Client: How does a nanobody grip a site that mixes greasy helical surface with charged side chains and exposed backbone? My target is a bacterial nucleotidyltransferase family protein, possibly just one domain of it.

Target: MKPAQTRHDVLDRLATNWSAIHARGVDRLGLFGSFARDDAHAHSDVDLLVYFRPDEKTYANLFELSERLKALLGRKVELVTPESVSGELLARILEEVTDIAGPPGTTSATC

Starting nanobody: EVQLVESGGGLVQAGGSLRLSCVASGIIVSRTAFAWYRQPPGNERDWVATIHEQYAGEADSVKGRFTVSRDNAKNTLYLQMNSLEPEDTATYYCWDIIRKIWGQGTLVTVSS

The two are predicted to dock like this:
Amino acid sequence: MKPAQTRHDVLDRLATNWSAIHARGVDRLGLFGSFARDDAHAHSDVDLLVYFRPDEKTYANLFELSERLKALLGRKVELVTPESVSGELLARILEEVTDIAGPPGTTSATC
Amino acid sequence: EVQLVESGGGLVQAGGSLRLSCVASGIIVSRTAFAWYRQPPGNERDWVATIHEQYAGEADSVKGRFTVSRDNAKNTLYLQMNSLEPEDTATYYCWDIIRKIWGQGTLVTVSS
């Protein structure tokens, strides 16, 4: 795929491919970092907050998801789970995160 | 209206304990993310703890002494503070991370 260039391009590709992402054990997905702030450049990574369903967070699933998303977005992808970062970093991520289409209730906390 | 109201602050001797409460209205606490911050006199607000779904974490300076939790039936967040030290003296705020709403704060003073 051509490298994603904008926030909207990233969000659209992820939403359109949600079924395949969900099939890799992903319960919810959020975009943060430079693409979420709409200030990405030619070499920016795509930063994603990933929630796995119980028992589906495995090294193999993380690796396969990373490779699939890299191909889908045409960019390096940094995958972060809530437990892999400090509570301070998690708070900062959550302040800027944009949820991608997922199960009902993922976006209800923002209303 | 979404509101956060902290309480439970006060004067306590070093080594003592306090439990701070943050009562939320207009939101369901089990479905969003919250943090506790503190502002020592004359300083910036510092992160203390985060609670998000089943994930909770506390700053290294308070780890093992402070515990963040919630009571979904009372729609309330807590900060249990044990083994208090004078450097814990600050105004403590709860923060709705998603809606970017601060509470009014509750003052904790730890005397030596």
């Amino acid at each position: 795929m051509k490298p994603a260039q904008t926030r909207h391009d990233v969000l659209d590709r992820l939403a359109t491919n949600w079924s395949a992402i969900h099939a890799r054990g992903v319960d919810r997905l959020g975009l943060f970092g430079s693409f979420a702030r709409d200030d990405a450049h030619a070499h920016s990574d795509v930063d994603l907050l990933v929630y796995f369903r119980p028992d589906e967070k495995t090294y193999a699933n993380l690796f396969e998801l990373s490779e699939r998303l890299k191909a889908l977005l045409g960019r390096k992808v940094e995958l972060v789970t809530p437990e892999s970062v400090s509570g301070e970093l998690l708070a900062r991520i959550l302040e800027e995160v944009t949820d991608i289409a997922g199960p009902p209730g993922t976006t209800s906390a923002t209303c | 209206e979404v509101q956060l109201v902290e309480s439970g602050g006060g004067l306590v001797q070093a080594g003592g304990s306090l439990r701070l409460s943050c009562v939320a209205s207009g939101i369901i606490v089990s479905r969003t993310a919250f943090a506790w911050y503190r502002q020592p006199p004359g300083n910036e607000r510092d992160w203390v703890a985060t609670i998000h779904e089943q994930y909770a974490g506390e700053a290294d300076s308070v780890k093992g002494r402070f515990t963040v939790s919630r009571d979904n039936a009372k729609n309330t967040l807590y900060l249990q503070m044990n083994s208090l030290e004078p450097e814990d003296t600050a105004t403590y705020y709860c923060w709705d991370i998603i809606r970017k709403i601060w509470g009014q704060g509750t003052l904790v003073t730890v005397s030596s």

Consultant: It has to cover the nonpolar patches while giving any polar group it buries a partner in place of water. The structures and binding effects here all come from computation, not measurement. Numbering runs sequentially along each chain, with no antibody scheme.

Client: Where does the binder start out?

Consultant: Its framework W47 and CDR2 T50 lie against target G87, while CDR2 residues H52, E53 and Y55 reach target Y51, R28 and P82, respectively. CDR3 covers the helix bearing target A91, L94 and E95 and touches the target's tail. Each trial alters the binder and is compared with the parent, the best design so far, which only an improvement replaces.

Client: What does I98Y in CDR3 do?

Consultant: It is predicted to be helpful, and it enters the parent. Isoleucine touches T110 in the target's tail, whereas tyrosine rests on target L94 as the pose shifts. A broad ring may cover that helical leucine well.

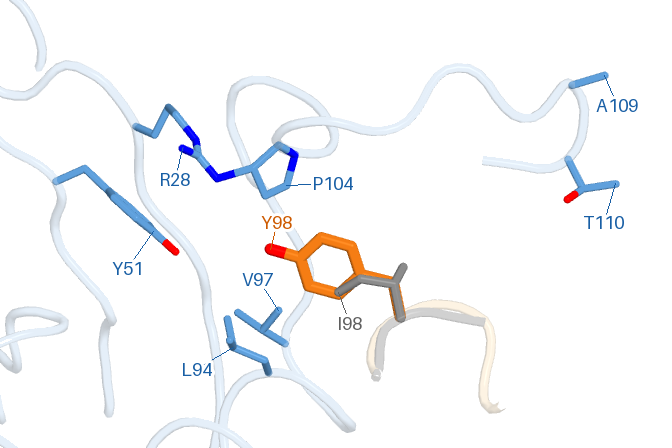
I98Y near target L94 and T110, with the old side chain gray, the new one orange and target residues blue. Each close-up shows one of several predicted models, with close polar atoms joined by dashes; the text counts only contacts that most of the models share.

Client: And H52V with E53I, in CDR2?

Consultant: That pair is predicted to be very damaging. Binder H52 gives up its hydrogen bond to target Y51, and E53 its salt bridge to target R28. The replacements still touch those residues, and binder T50 gains target L90, but binder W95 loses its bond to target E95. Nonpolar contact seems a poor exchange for these polar pairings.

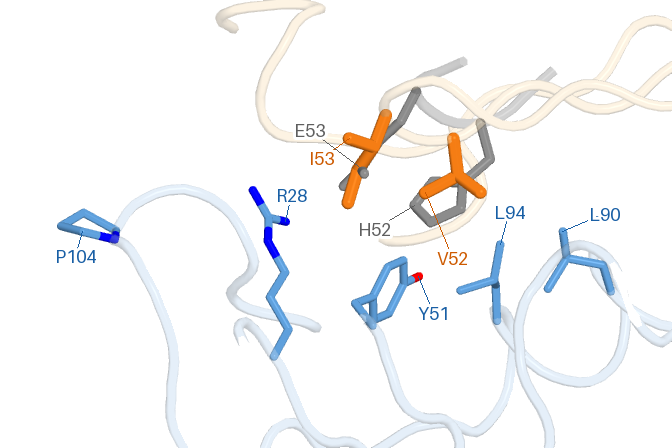
H52V and E53I near target R28, Y51 and L94.

Client: What about Y55W and G57K in the same loop?

Consultant: Together they are predicted to be advantageous, so both join the parent. The pose shifts, and tryptophan adds target Y51 to the tyrosine's contacts with P82 and E83. Where glycine had no lasting contact, lysine lies along target G87 and L90 and hydrogen-bonds to the backbone of P82, E83 and V85. Its amine plausibly suits the carbonyls at a helix end, though this trial cannot divide the credit.

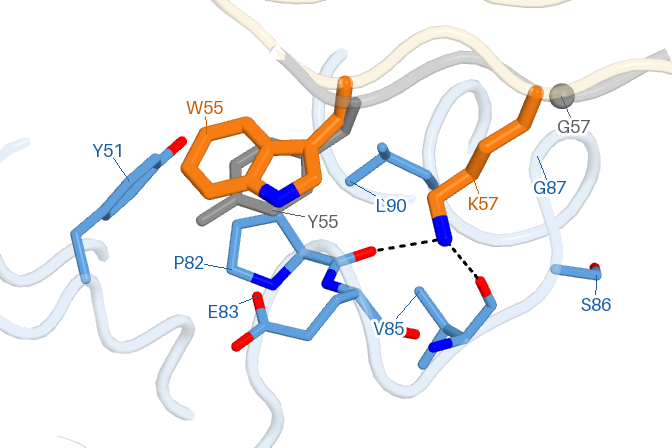
Y55W and G57K near target Y51, P82, E83, V85 and G87.

Client: How does W95F in CDR3 fare?

Consultant: It is predicted to be tolerated, leaving the parent as it is. Tryptophan donates a hydrogen bond to target E95, while phenylalanine simply rests against it, so that bond appears dispensable.

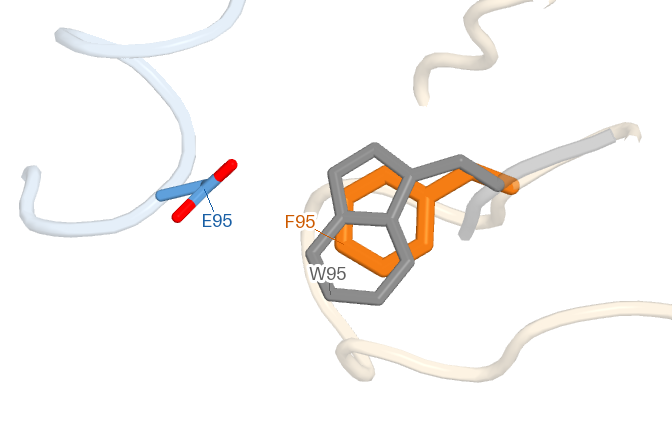
W95F beside target E95.

Client: Suppose A33L in CDR1 comes with Y98I.

Consultant: The combination is predicted to be severely harmful, and no reliable binding pose emerges. In the parent, binder A33 grazes target L94 and Y98 leans on it. Leucine might crowd that spot just as the ring is removed, but the two effects are not separated.

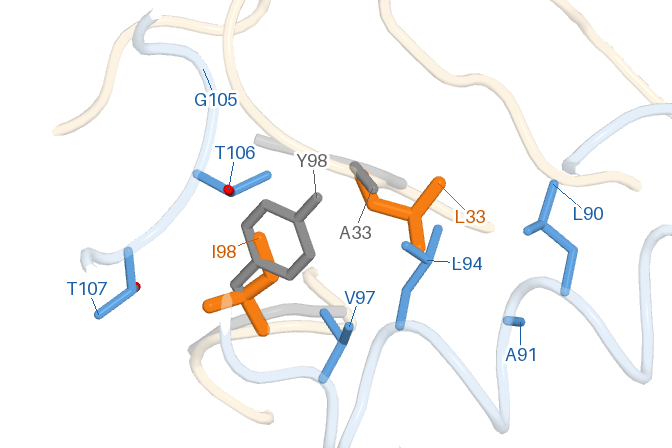
A33L and Y98I laid onto the parent's pose, near target L90, A91 and L94.

Client: And R31S in CDR1 with Y98K?

Consultant: This is predicted to be harmful. Neither residue at binder position 31 holds a contact. Lysine at 98 lacks the tyrosine's contact with target L94, and binder K100 loses its hydrogen bond to the backbone of target E95. A charge probably suits that nonpolar patch poorly, although R31S may contribute.

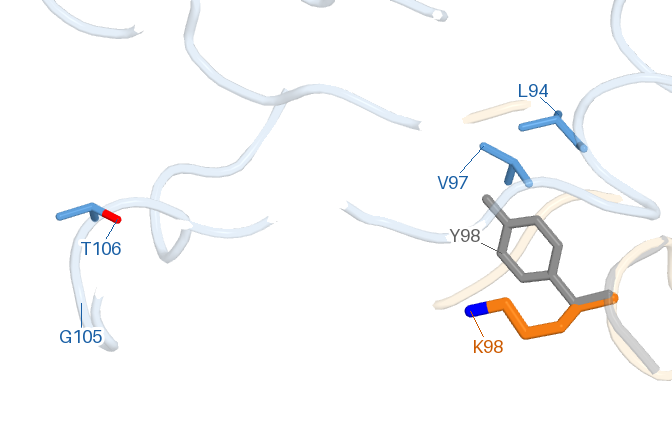
Y98K near target L94 and V97.

Client: What happens with A56I in CDR2?

Consultant: The substitution is predicted to be harmless, but is not kept. Neither alanine nor isoleucine engages the target steadily. Neighboring binder W55 gains a hydrogen bond to target E83, with no evident benefit.

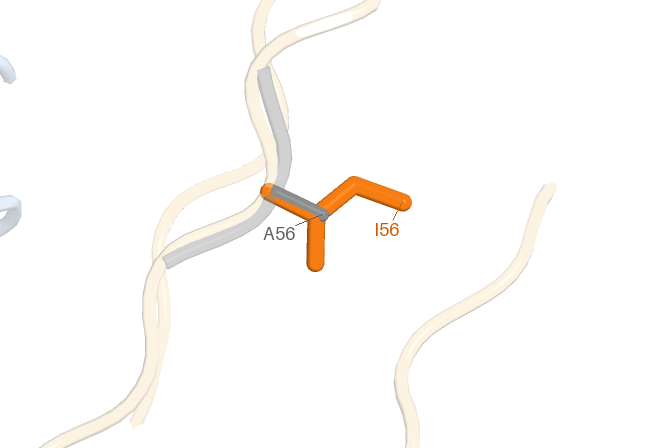
A56I, with no target residue close enough to draw.

Client: What about I97L in CDR3?

Consultant: It is predicted to be highly damaging, leaving the complex without a dependable pose. Isoleucine fits against target A91, L94 and E95. Leucine is similarly greasy and equally large but branches farther out, so exact shape seems to matter against this helix.

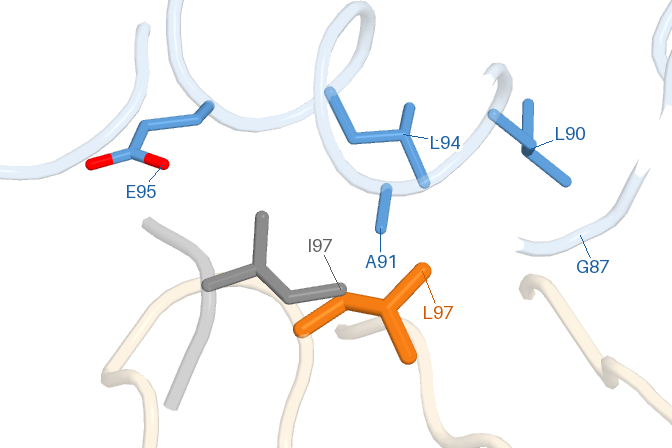
I97L near target A91, L94 and E95.

Client: And reversing a charge with K57E?

Consultant: The reversal is predicted to be very harmful, with no trustworthy pose. Lysine donates hydrogen bonds to the backbone of target P82, E83 and V85. Glutamate cannot, and it would probably be repelled by those carbonyl oxygens.

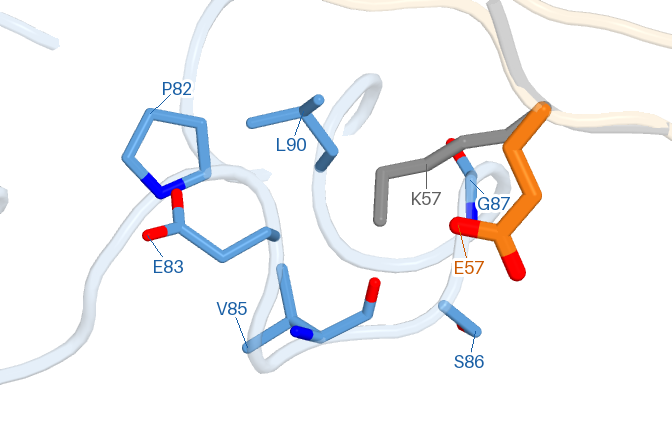
K57E laid onto the parent's pose, near target P82, E83 and V85.

Client: How do E53R and Y98L do together?

Consultant: They are predicted to be severely damaging, and the binder's placement becomes uncertain. Arginine replaces the acid that pairs with target R28, likely setting like charges face to face. The ring on target L94 goes too, so the blame cannot be assigned cleanly.

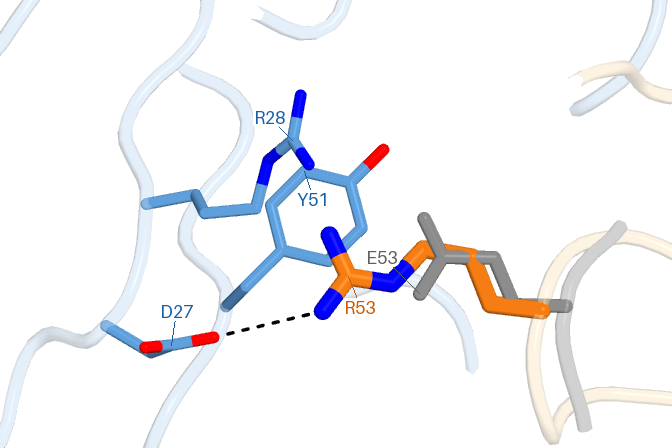
E53R near target D27, R28 and Y51.

Client: What of R31E with I97T?

Consultant: That pairing is predicted to be strongly harmful. Binder position 31 remains out of steady contact. Threonine at 97 keeps target L94 and E95 but loses A91; the pose shifts, and binder T50 no longer nestles against target G87. Threonine branches like isoleucine but is smaller and polar, so it may underfill the spot, though R31E is not cleared.

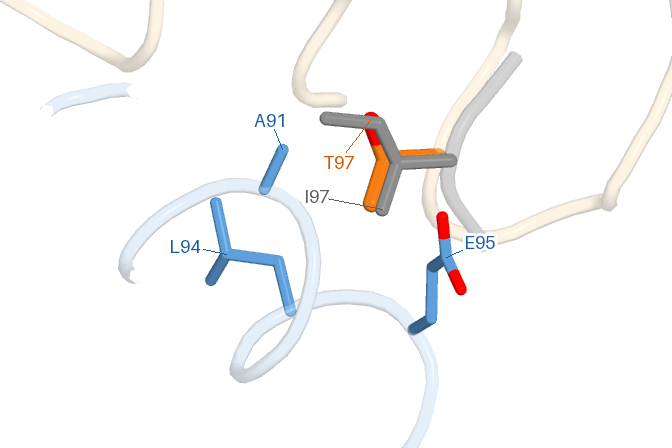
I97T near target A91, L94 and E95.

Client: And E53Y alone?

Consultant: It is predicted to be very damaging. Tyrosine hydrogen-bonds to target R28 and lies against both R28 and Y51, yet the salt bridge is gone. Extra contact apparently cannot stand in for the negative charge.

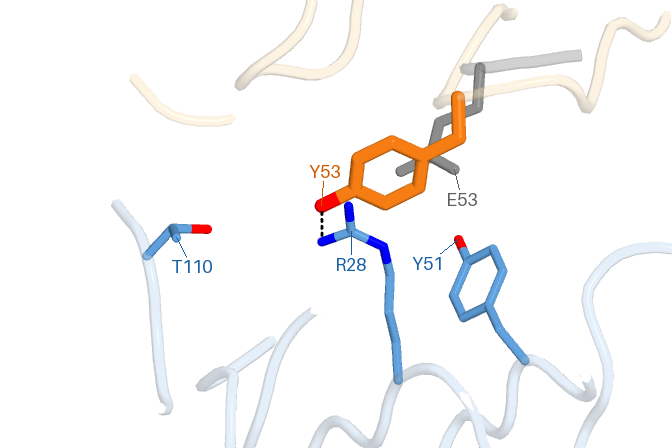
E53Y near target R28 and Y51.

Client: What does T50N in CDR2 do?

Consultant: Asparagine there is predicted to be highly harmful, and no convincing pose results. Threonine sits against target G87 and hydrogen-bonds to its backbone. Glycine allows a close approach, which a longer amide may be unable to match.

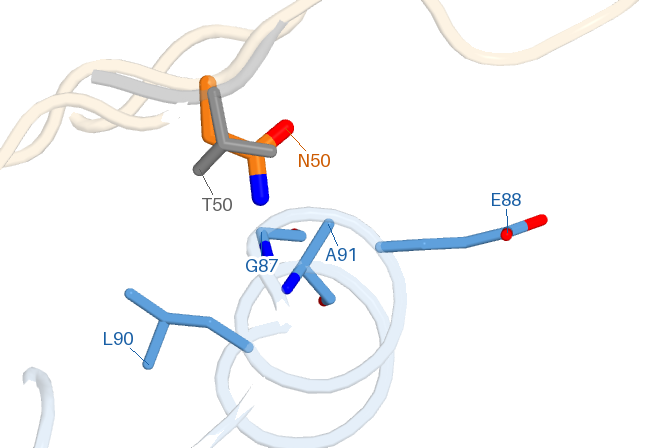
T50N laid onto the parent's pose, near target G87, E88 and L90.

Client: How about T32S in CDR1?

Consultant: It is predicted to be helpful and becomes part of the parent. Threonine has no lasting contact, and serine only brushes C111 in the target's tail. So faint a contact does not explain the gain.

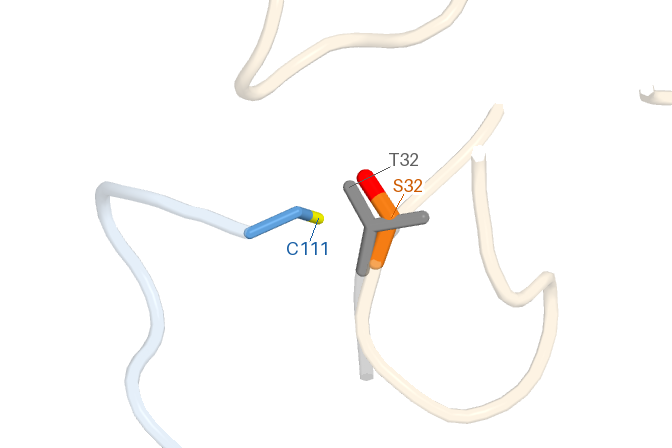
T32S near target C111.

Client: And I28D in CDR1 with A56I?

Consultant: The pair is predicted to be tolerated, and the parent stands. Neither position holds the target before or after, which probably explains the latitude. Elsewhere, binder W95 settles against target E95, while binder Y98 loses a contact it has in this parent with target A109.

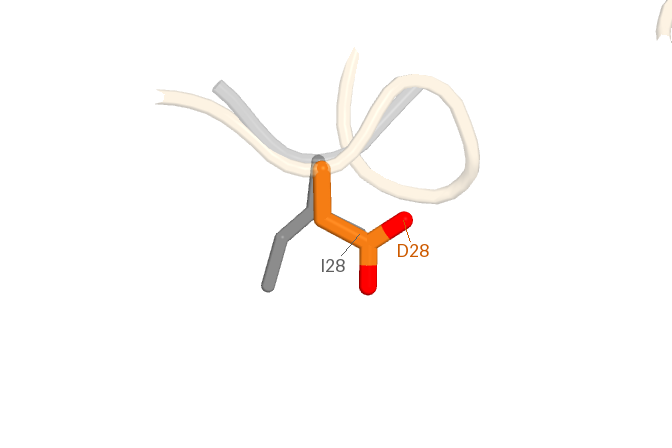
I28D, with no target residue near enough to show.

Client: What does W95F do now that the parent carries S32?

Consultant: Again it is predicted to be harmless, and it is not adopted. Simple contact with target E95 replaces the hydrogen bond, and binder Y98 lets go of target A109. Either aromatic ring seems to serve at 95.

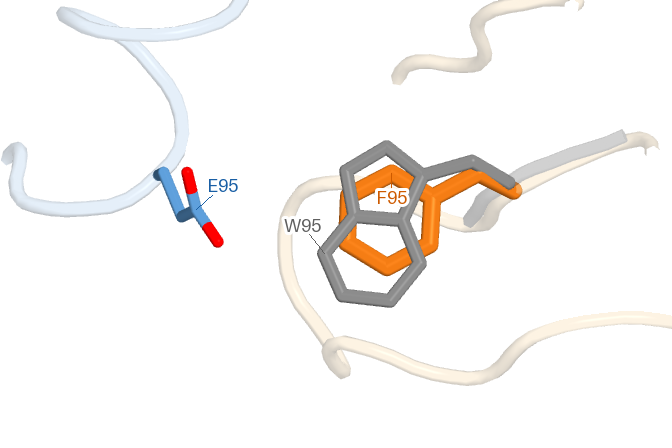
W95F in the S32 parent, beside target E95.

Client: Consider T50I with Y98E.

Consultant: These are predicted to be severely damaging together. Isoleucine touches target G87, L90 and A91 but has no hydroxyl to bond with the G87 backbone. Glutamate at 98 loses the tyrosine's hold on target L94 and A109. Either loss could be responsible.

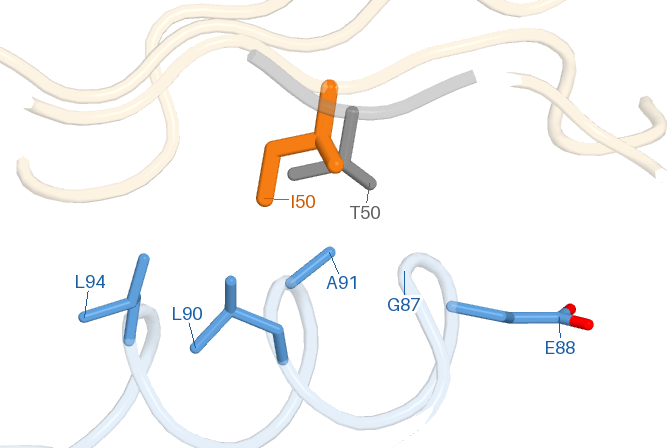
T50I near target G87, L90 and A91.

Client: And K57S?

Consultant: Serine is predicted to be harmful, though a pose survives, as it does not with glutamate. It hydrogen-bonds to the backbone of target G87, but the lysine's bonds to target P82, E83 and V85 vanish. Both reach and positive charge probably count here.

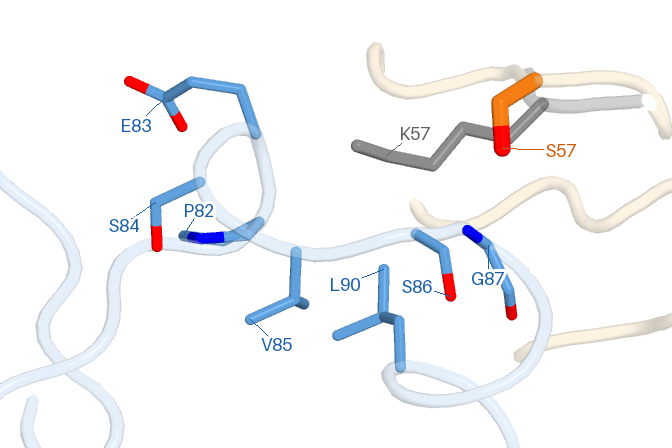
K57S near target P82, E83, V85 and G87.

Client: What about E53D with Y98L?

Consultant: This combination is predicted to be damaging. Aspartate retains the salt bridge to target R28, and leucine retains target L94 but not A109. Either smaller side chain may fit less well. The setback is milder than for E53R with Y98L, which points to the charge at 53, although the parents differ slightly.

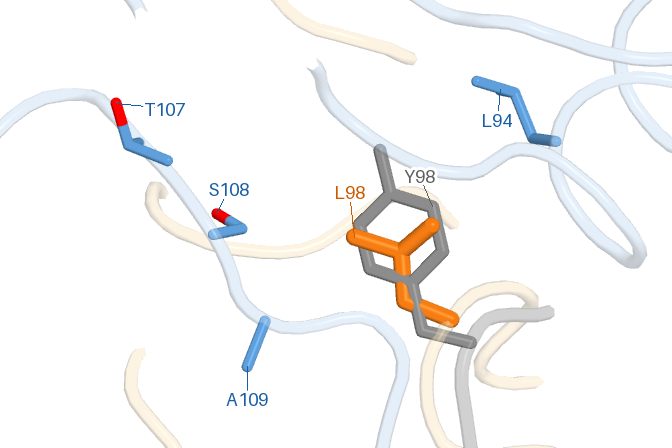
Y98L near target L94 and A109.

Client: Which design comes out best overall?

Consultant: The one carrying T32S, Y55W, G57K and I98Y. It is predicted to bind far better than the starting nanobody, with a confidently modelled interface.

Its sequence: EVQLVESGGGLVQAGGSLRLSCVASGIIVSRSAFAWYRQPPGNERDWVATIHEQWAKEADSVKGRFTVSRDNAKNTLYLQMNSLEPEDTATYYCWDIYRKIWGQGTLVTVSS

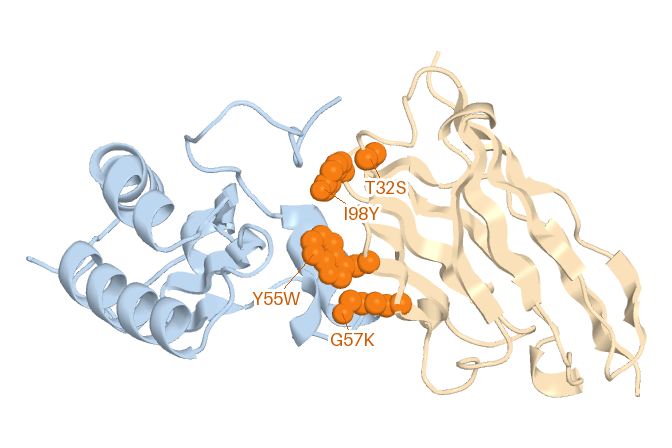
The final complex, with the target pale blue, the binder pale orange and side chains that differ from the start as orange spheres.

Client: So what does this target want from a binder?

Consultant: The predictions favor a closely fitted nonpolar center with specific polar partners around it. On the target's L94 helix, they favor isoleucine at binder 97, tyrosine at 98 and an aromatic ring at 95. In CDR2, they favor threonine at 50 for the target G87 backbone, glutamate at 53 for target R28, and lysine at 57 for the backbone of target P82, E83 and V85. Binder H52 and W55 meet target Y51, though neither is tested alone. Binder W47, R99 and K100 also make contacts but are never varied. Serine is preferred at 32 for unclear reasons, while 28 and 56 appear permissive.

The predictions argue against removing the negative charge at 53, shortening 57 or making it acidic, and reshaping 50 or 97, even conservatively. Charge at 98 and bulk at 33 also look risky, on evidence from paired substitutions only. Above all, they disfavor trading a well-matched salt bridge or backbone hydrogen bond for mere extra contact.